# A helical minibinder for a bacterial CBS domain-containing protein

The starting design is a 72-residue minibinder that lays its second and third helices against a bacterial CBS domain-containing protein. All structures and binding changes described here come from a computational model assessing predicted interfaces, and none is measured.

Target sequence: MNHLFHTDEEDEERQWLEGMENQDEPEIKEAVRIQDPISKMMMTKPLTIELGTSLRHVLDQMQDHSQNCALVVDNGILTGILTERDILLKITGKGYDFDVSVVDEFMSPNPETLTPEDSLAYALNKMHIGGFRNVPIVDDEHCPVGSIGITDIISIIADYFSTEIINLPPLDKAIDTQRPEGG

Starting binder: GPFERAKRVYEELFREYEEGGRNPHLMLYSLLAAEEREVEYAVSLGEPEQADQIRDYMIDKMFEVIEEALRQ

Structure prediction before any mutation:
């Protein structure tokens, strides 16, 4: 309910002070920083699939859980990843029998990984240099604890550039400061 | 084709970005939405290689915005 209005100078000074003192709404003050560990942003349970699972089952699971990748494990240990890119380029329209083909045939084996303690900056840089869009998150035992997509990180970074969006009420703010000058 | 359309979409977004004061927050969300929409369009036409090209292209453009914004 609070702080729905402001002036530009007060907002800049207030945002600077909030980074130092932490006041306002708790959700705003916990804006993810690029040096923060991955564990702070999203540690959603990954979709895991055992080696040898049929392609039918894997694709059904990805759709049912709205997941854009599946982490392939051997007795809980990460061994591969099947991504939307693998599906798009290797599977779609190719005529495979999904009940016979298995995930092993199409997955990217031994993918690069991150840990929950790795920073968002490190993750973004690693994905950029490596050219991959999805990275498994593993624990000390090499067991999956999550996955992260490059667009997920980009969304978080986008919000870093404007804390007002995190708390944005409905579009009835048409008269705020973004209208008159930029446009 | 779909990839050429996606490039034109980007060029228009970039023009708006420059004219609007180069706000990285707005530009990144515009690119995220455009990437999703243009990839879906290419897929609907049965063009999986172009869909993949569009995704790489848009992500590269997002990186350019981020790198510029972080340099300040």
């Amino acid at each position: 309910m609070n702080h729905l209005f402001h002036t530009d100078e007060e907002d800049e000074e207030r945002q600077w002070l909030e980074g130092m003192e932490n006041q306002d709404e708790p959700e705003i003050k916990e804006a993810v920083r690029i040096q923060d560990p991955i564990s702070k942003m999203m540690m959603t349970k990954p979709l895991t699939i055992e080696l040898g699972t049929s392609l039918r089952h894997v694709l059904d699971q990805m759709q049912d859980h709205s997941q854009n990748c599946a982490l392939v494990v051997d007795n809980g240990i990460l061994t591969g990843i099947l991504t939307e890119r693998d599906i798009l380029l290797k599977i779609t329209g190719k005529g495979y029998d999904f009940d016979v083909s298995v995930v092993d045939e199409f997955m990217s084996p031994n993918p690069e990984t991150l840990t929950p303690e790795d920073s968002l900056a490190y993750a973004l840089n690693k994905m950029h240099i490596g050219g991959f869009r999805n990275v498994p998150i593993v624990d000390d035992e090499h067991c999956p604890v999550g996955s992260i997509g490059i667009t997920d990180i980009i969304s978080i970074i986008a919000d870093y550039f404007s804390t007002e969006i995190i708390n944005l009420p409905p579009l009835d703010k048409a008269i705020d400061t973004q209208r008159p000058e930029g446009g | 084709g779909p990839f050429e359309r996606a490039k034109r979409v980007y060029e228009e977004l970039f023009r708006e970005y420059e004219e609007g004061g180069r706000n990285p927050h707005l530009m990144l969300y515009s690119l995220l939405a455009a990437e999703e929409r243009e990839v879906e369009y290419a897929v609907s036409l049965g063009e999986p290689e172009q869909a993949d090209q569009i995704r790489d292209y848009m992500i590269d453009k997002m990186f350019e915005v981020i790198e510029e914004a972080l340099r300040q």

Binder helix 2 runs along the target helix spanning Ile150 to Ser162, meeting it through Pro24, His25, Leu28, Tyr29 and Leu32. On binder helix 3, Asp52 and Asp56 form salt bridges with target Arg85 and Arg133. Further along, binder Ile59, Met62, Phe63, Ile66 and Leu70 cover a mostly nonpolar target surface that includes Leu124, Ile150, Ile154 and Phe161.

Each trial mutates the working design, the best binder so far, and is compared with it.

## Trial 1: D56E and I59V

D56E with I59V is expected to lower affinity for the target sharply. Glu56 keeps the negative charge but only grazes target Arg133, losing the salt bridges to it and Arg85. Binder Asp52 also loses its bonds to Arg133, while the shorter Val59 no longer reaches target Ile150. Side-chain length appears to matter even when the chemistry is conserved.

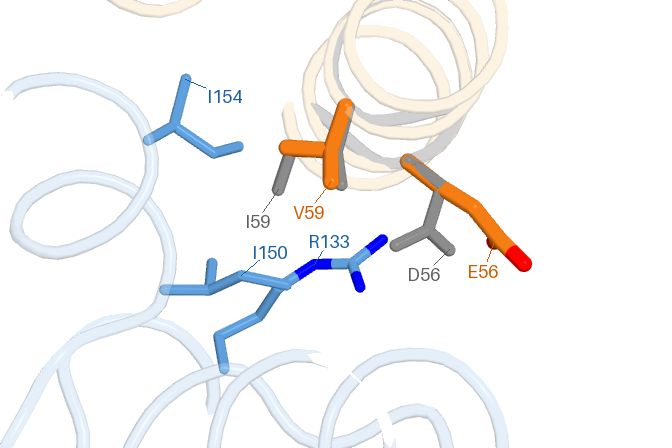
D56E and I59V near target Arg133, Ile150 and Ile154, with old side chains gray, new ones orange and target residues blue. The close-ups each come from a single predicted structure, whose polar contacts are dashed; some don't hold up in repeat predictions, and the text doesn't count them.

## Trial 2: L32F, P48Y and M62V

The L32F, P48Y, M62V form is predicted to perform worse than the working design. Tyr48 extends from target Leu88 to Thr92 and Gly93, but Phe32 gives up target Thr151 and Ser155, and Val62 loses Ile154. As the binder shifts, its His25 loses a backbone hydrogen bond to target Ala158. The added contacts seem insufficient to offset these losses.

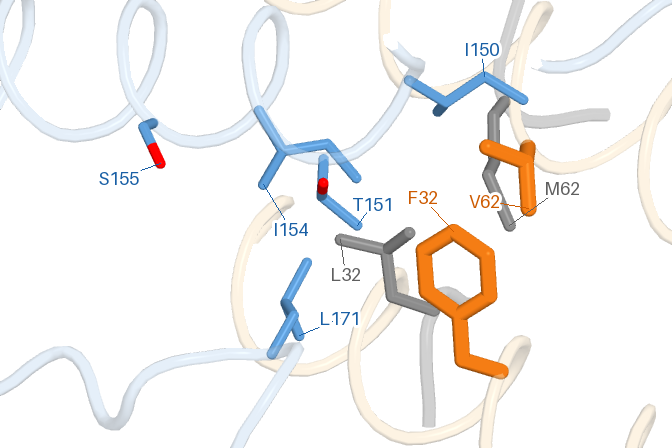
L32F and M62V near target Ile150, Thr151, Ile154 and Ser155.

## Trial 3: V43G and I59V

With V43G and I59V, the modelled interaction is undermined. Gly43 gives up a marginal contact with target Leu88, and Val59 holds target Ile150 but loses Arg133. Glycine may also destabilize the binder's helix, so either mutation could be responsible.

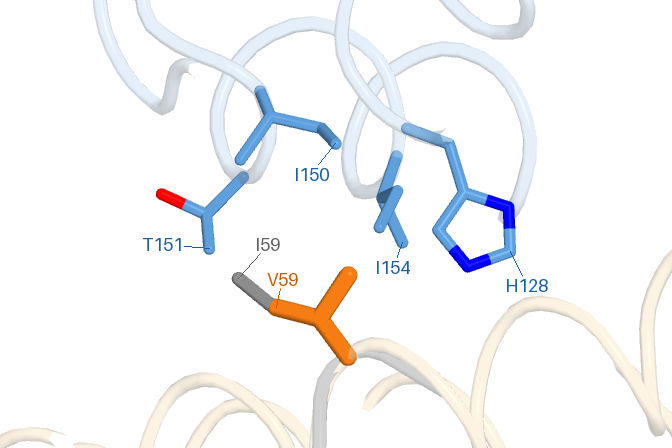
I59V near target His128, Ile150, Thr151 and Ile154.

## Trial 4: G20H, D52Q and L70Y

Here G20H, D52Q and L70Y are examined, and predicted binding is greatly diminished. Position 20 stays clear of the target, while Tyr70 adds target Trp16, Met20 and Tyr160 to its Phe161 contact. Neutral Gln52, however, cannot form salt bridges with target Arg85 and Arg133, which probably outweighs that extra packing.

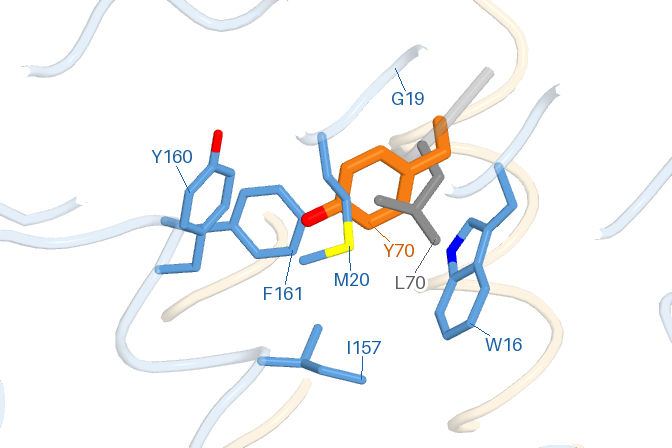
L70Y among target Trp16, Met20, Tyr160 and Phe161.

## Trial 5: L32F, M62F and F63I

L32F, M62F and F63I together are expected to lower affinity. Both new phenylalanines touch the same target residues as their predecessors. Ile63 retains target His128 but loses Leu124 and Ile150, suggesting that this spot suits a ring with more reach.

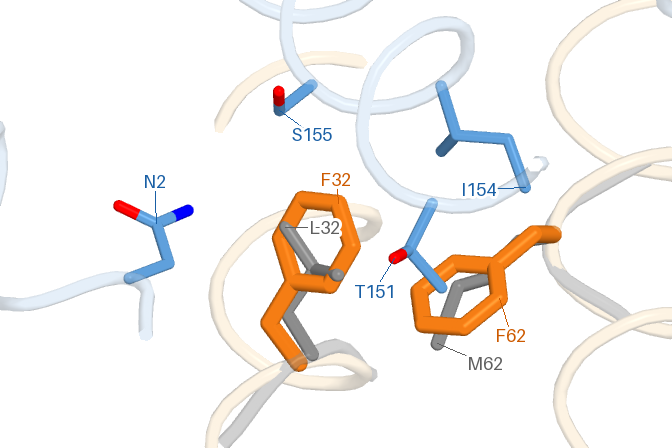
L32F and M62F near target Thr151, Ile154 and Ser155.

## Trial 6: L28Y, D56Q and F63Y

The L28Y, D56Q, F63Y form performs far worse than the working design in the model. The binder sits in a different orientation, with Tyr28 leaving target Ala158 and Phe161 for Ile150, Thr151 and Ile154. Tyr63 hydrogen-bonds to the backbone of target Phe132, but Gln56 loses its arginine partners. New hydrogen bonds apparently do not compensate for the original arrangement.

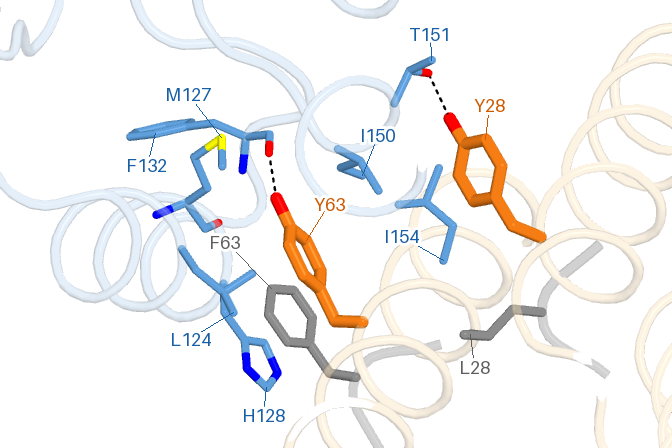
L28Y and F63Y near target Leu124, His128, Phe132, Thr151 and Ile154.

## Trial 7: P48V and D56E

Due to P48V and D56E, the predicted interaction is weakened. Val48 rests against target Leu88 as proline does. Glu56 keeps a salt bridge to target Arg133 but loses Arg85, again suggesting that the shorter aspartate fits this arginine pair better.

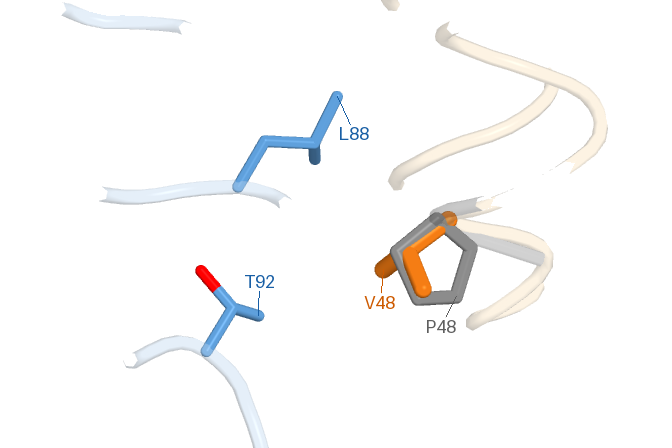
P48V beside target Leu88 and Thr92.

## Trial 8: H25L, P48D and D52N

This trial tests H25L, P48D and D52N, and computed binding falls steeply. Leu25 makes nonpolar contacts but cannot hydrogen-bond to the backbone of target Ala158 as histidine does, and Asp48 loses target Leu88. Asn52, similar to aspartate in size but uncharged, loses its salt bridges. Binder Glu35 picks up target Arg133, seemingly a poor substitute.

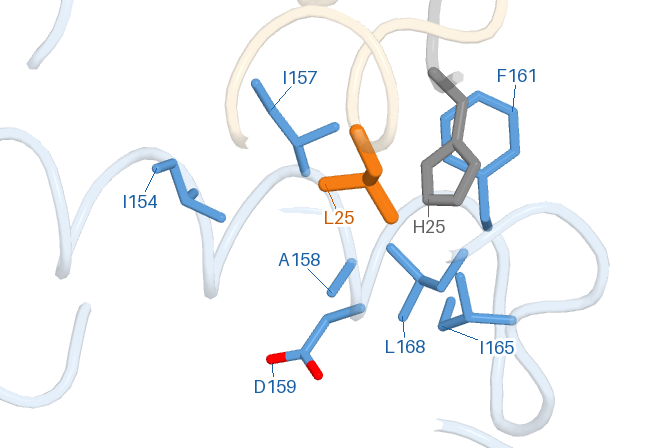
H25L near target Ile157, Ala158 and Phe161.

## Trial 9: H25E, P48G and D52V

H25E, P48G and D52V are expected to reduce affinity severely. Glu25 brings a negative charge near target Asp159, a likely repulsion, and Gly48 only brushes the target. Val52 lies against target Arg85, Leu88 and Leu89 but offers nothing to balance the arginine charges.

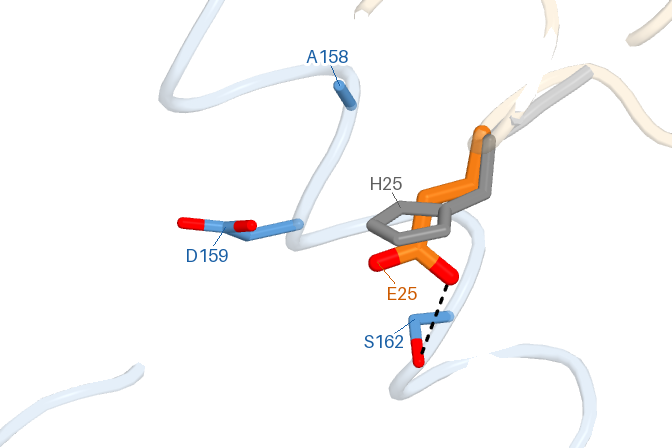
H25E near target Ala158, Asp159 and Ser162.

## Trial 10: P24V and D56Y

The P24V, D56Y form is predicted to fare much worse than the working design. Val24 preserves the contact with target Phe161. Tyr56 trades its salt bridges for a backbone hydrogen bond to target Gly131, and binder Asp52 loses its bonds to Arg133. As in trial 1, disturbing one aspartate seems to unsettle the other.

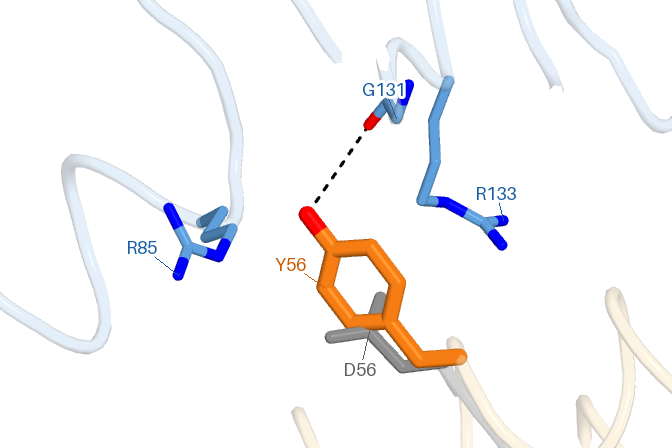
D56Y near target Arg85, Gly131 and Arg133.

## Trial 11: Y29F and I66M

With Y29F and I66M, the computed interaction is undermined. Met66 keeps target Ile154 and Ile157 and adds Leu124. Phe29 lacks the hydroxyl that bonds to target Ser155 and Asp159, and it makes no lasting contact, which points to a need for a polar tip here.

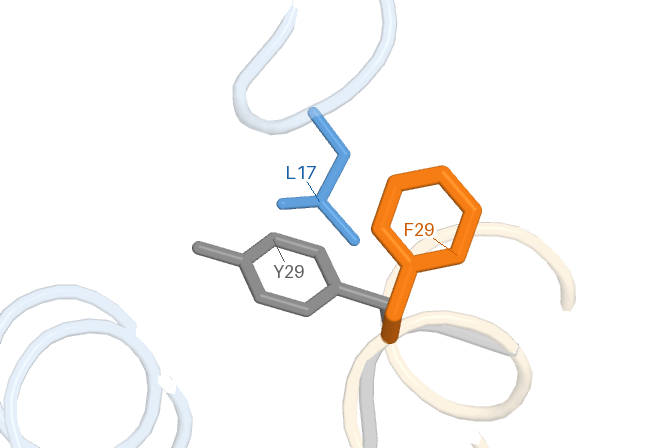
Y29F with target Leu17.

## Trial 12: H25W and D52Q

Here H25W and D52Q are examined, and predicted binding is greatly diminished. The model cannot place this binder reliably, so its contacts are unknown. Crowding by tryptophan near target Ala158 and the missing charge at position 52 are both plausible causes.

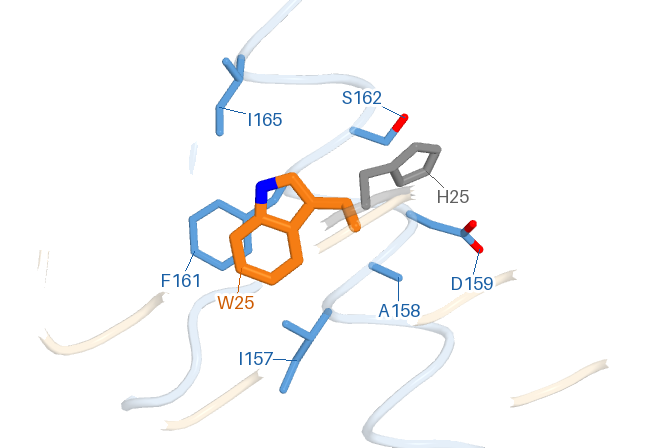
H25W near target Ala158, Phe161 and Ser162.

## Trial 13: P48Y, D52R and I66V

P48Y, D52R and I66V are expected to lower affinity drastically. Again no trustworthy binding arrangement emerges. In the working design's position, Arg52 would face target Arg85 and Arg133, so charge repulsion is a likely but unconfirmed explanation.

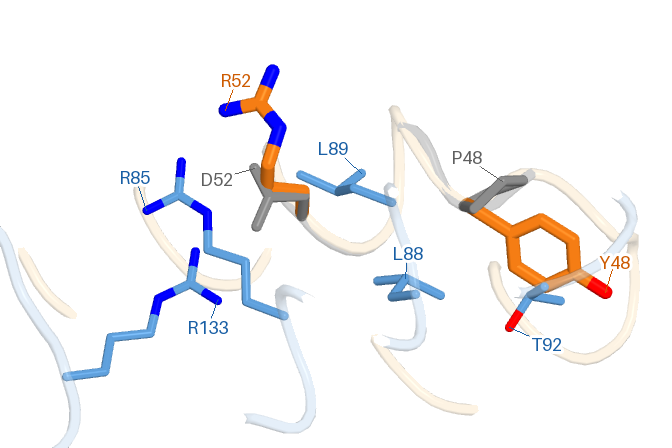
D52R and P48Y overlaid on the working design's position, near target Arg85, Leu88, Thr92 and Arg133.

## Trial 14: L26R and F63Y

The L26R, F63Y form is predicted to perform better than the working design. Position 26 has no stable target contact before or after. Tyr63 keeps target Leu124 and His128 while losing Ile150, and a shift brings binder Ile66 against Leu124. These contacts do not clearly explain the gain. F63Y also appears in trial 6, so its accompanying mutations seem to matter. Both mutations enter the working design.

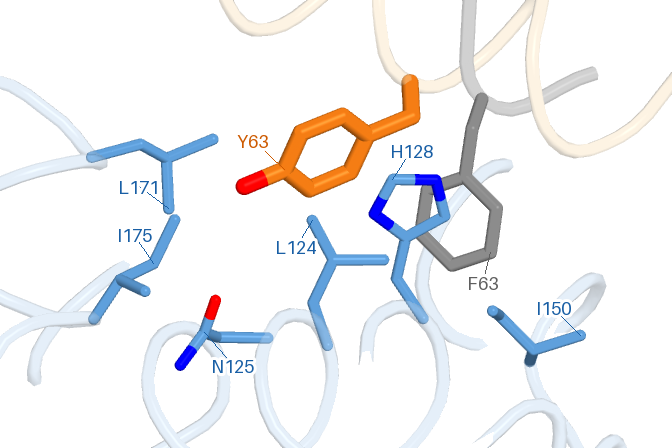
F63Y near target Leu124, Asn125, His128 and Ile150.

## Trial 15: Y29K, V43L and R55M

Due to Y29K, V43L and R55M, the modelled interaction is reinforced. Lys29 replaces tyrosine's hydrogen bonds with a salt bridge to target Asp159. Met55 removes a positive charge beside target Arg133 and nestles against both it and Leu88, which Leu43 only skims. Better charge matching probably helps, though no mutation is tested alone. All three are kept.

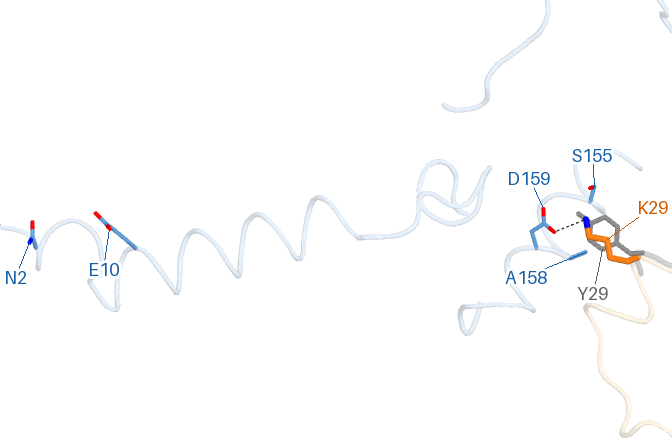
Y29K near target Ser155, Ala158 and Asp159.

## The resulting design

The best design carries L26R, Y29K, V43L, R55M and F63Y. It has a confidently modelled interface and is predicted to bind far better than the starting design. In this complex, binder Tyr63 also hydrogen-bonds to target Asn125, and binder Asp60 to target His128.

Final binder: GPFERAKRVYEELFREYEEGGRNPHRMLKSLLAAEEREVEYALSLGEPEQADQIMDYMIDKMYEVIEEALRQ

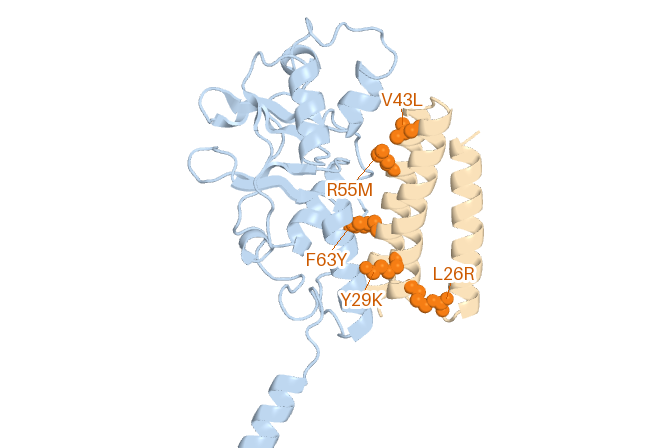
The final complex, with the target pale blue, the binder pale orange and side chains that differ from the start as orange spheres.

## What this target wants from a binder

The predictions most consistently favor aspartates at binder positions 52 and 56, facing target Arg85 and Arg133. Every trial replacing either fares worse, even with glutamate at 56, although other mutations always accompany the change. Nearby, they favor an uncharged side chain such as methionine at 55.

On binder helix 2, they favor histidine at 25 for the target's Ala158 backbone and a polar or positive tip at 29 for target Asp159. The nonpolar surface suits binder Leu28, Leu32, Ile59, Met62, Ile66 and Leu70, with an aromatic ring at 63.

The predictions argue against positive charge near the target's arginines, negative charge near its Asp159, shortening binder Ile59, and trading salt bridges for extra bulk.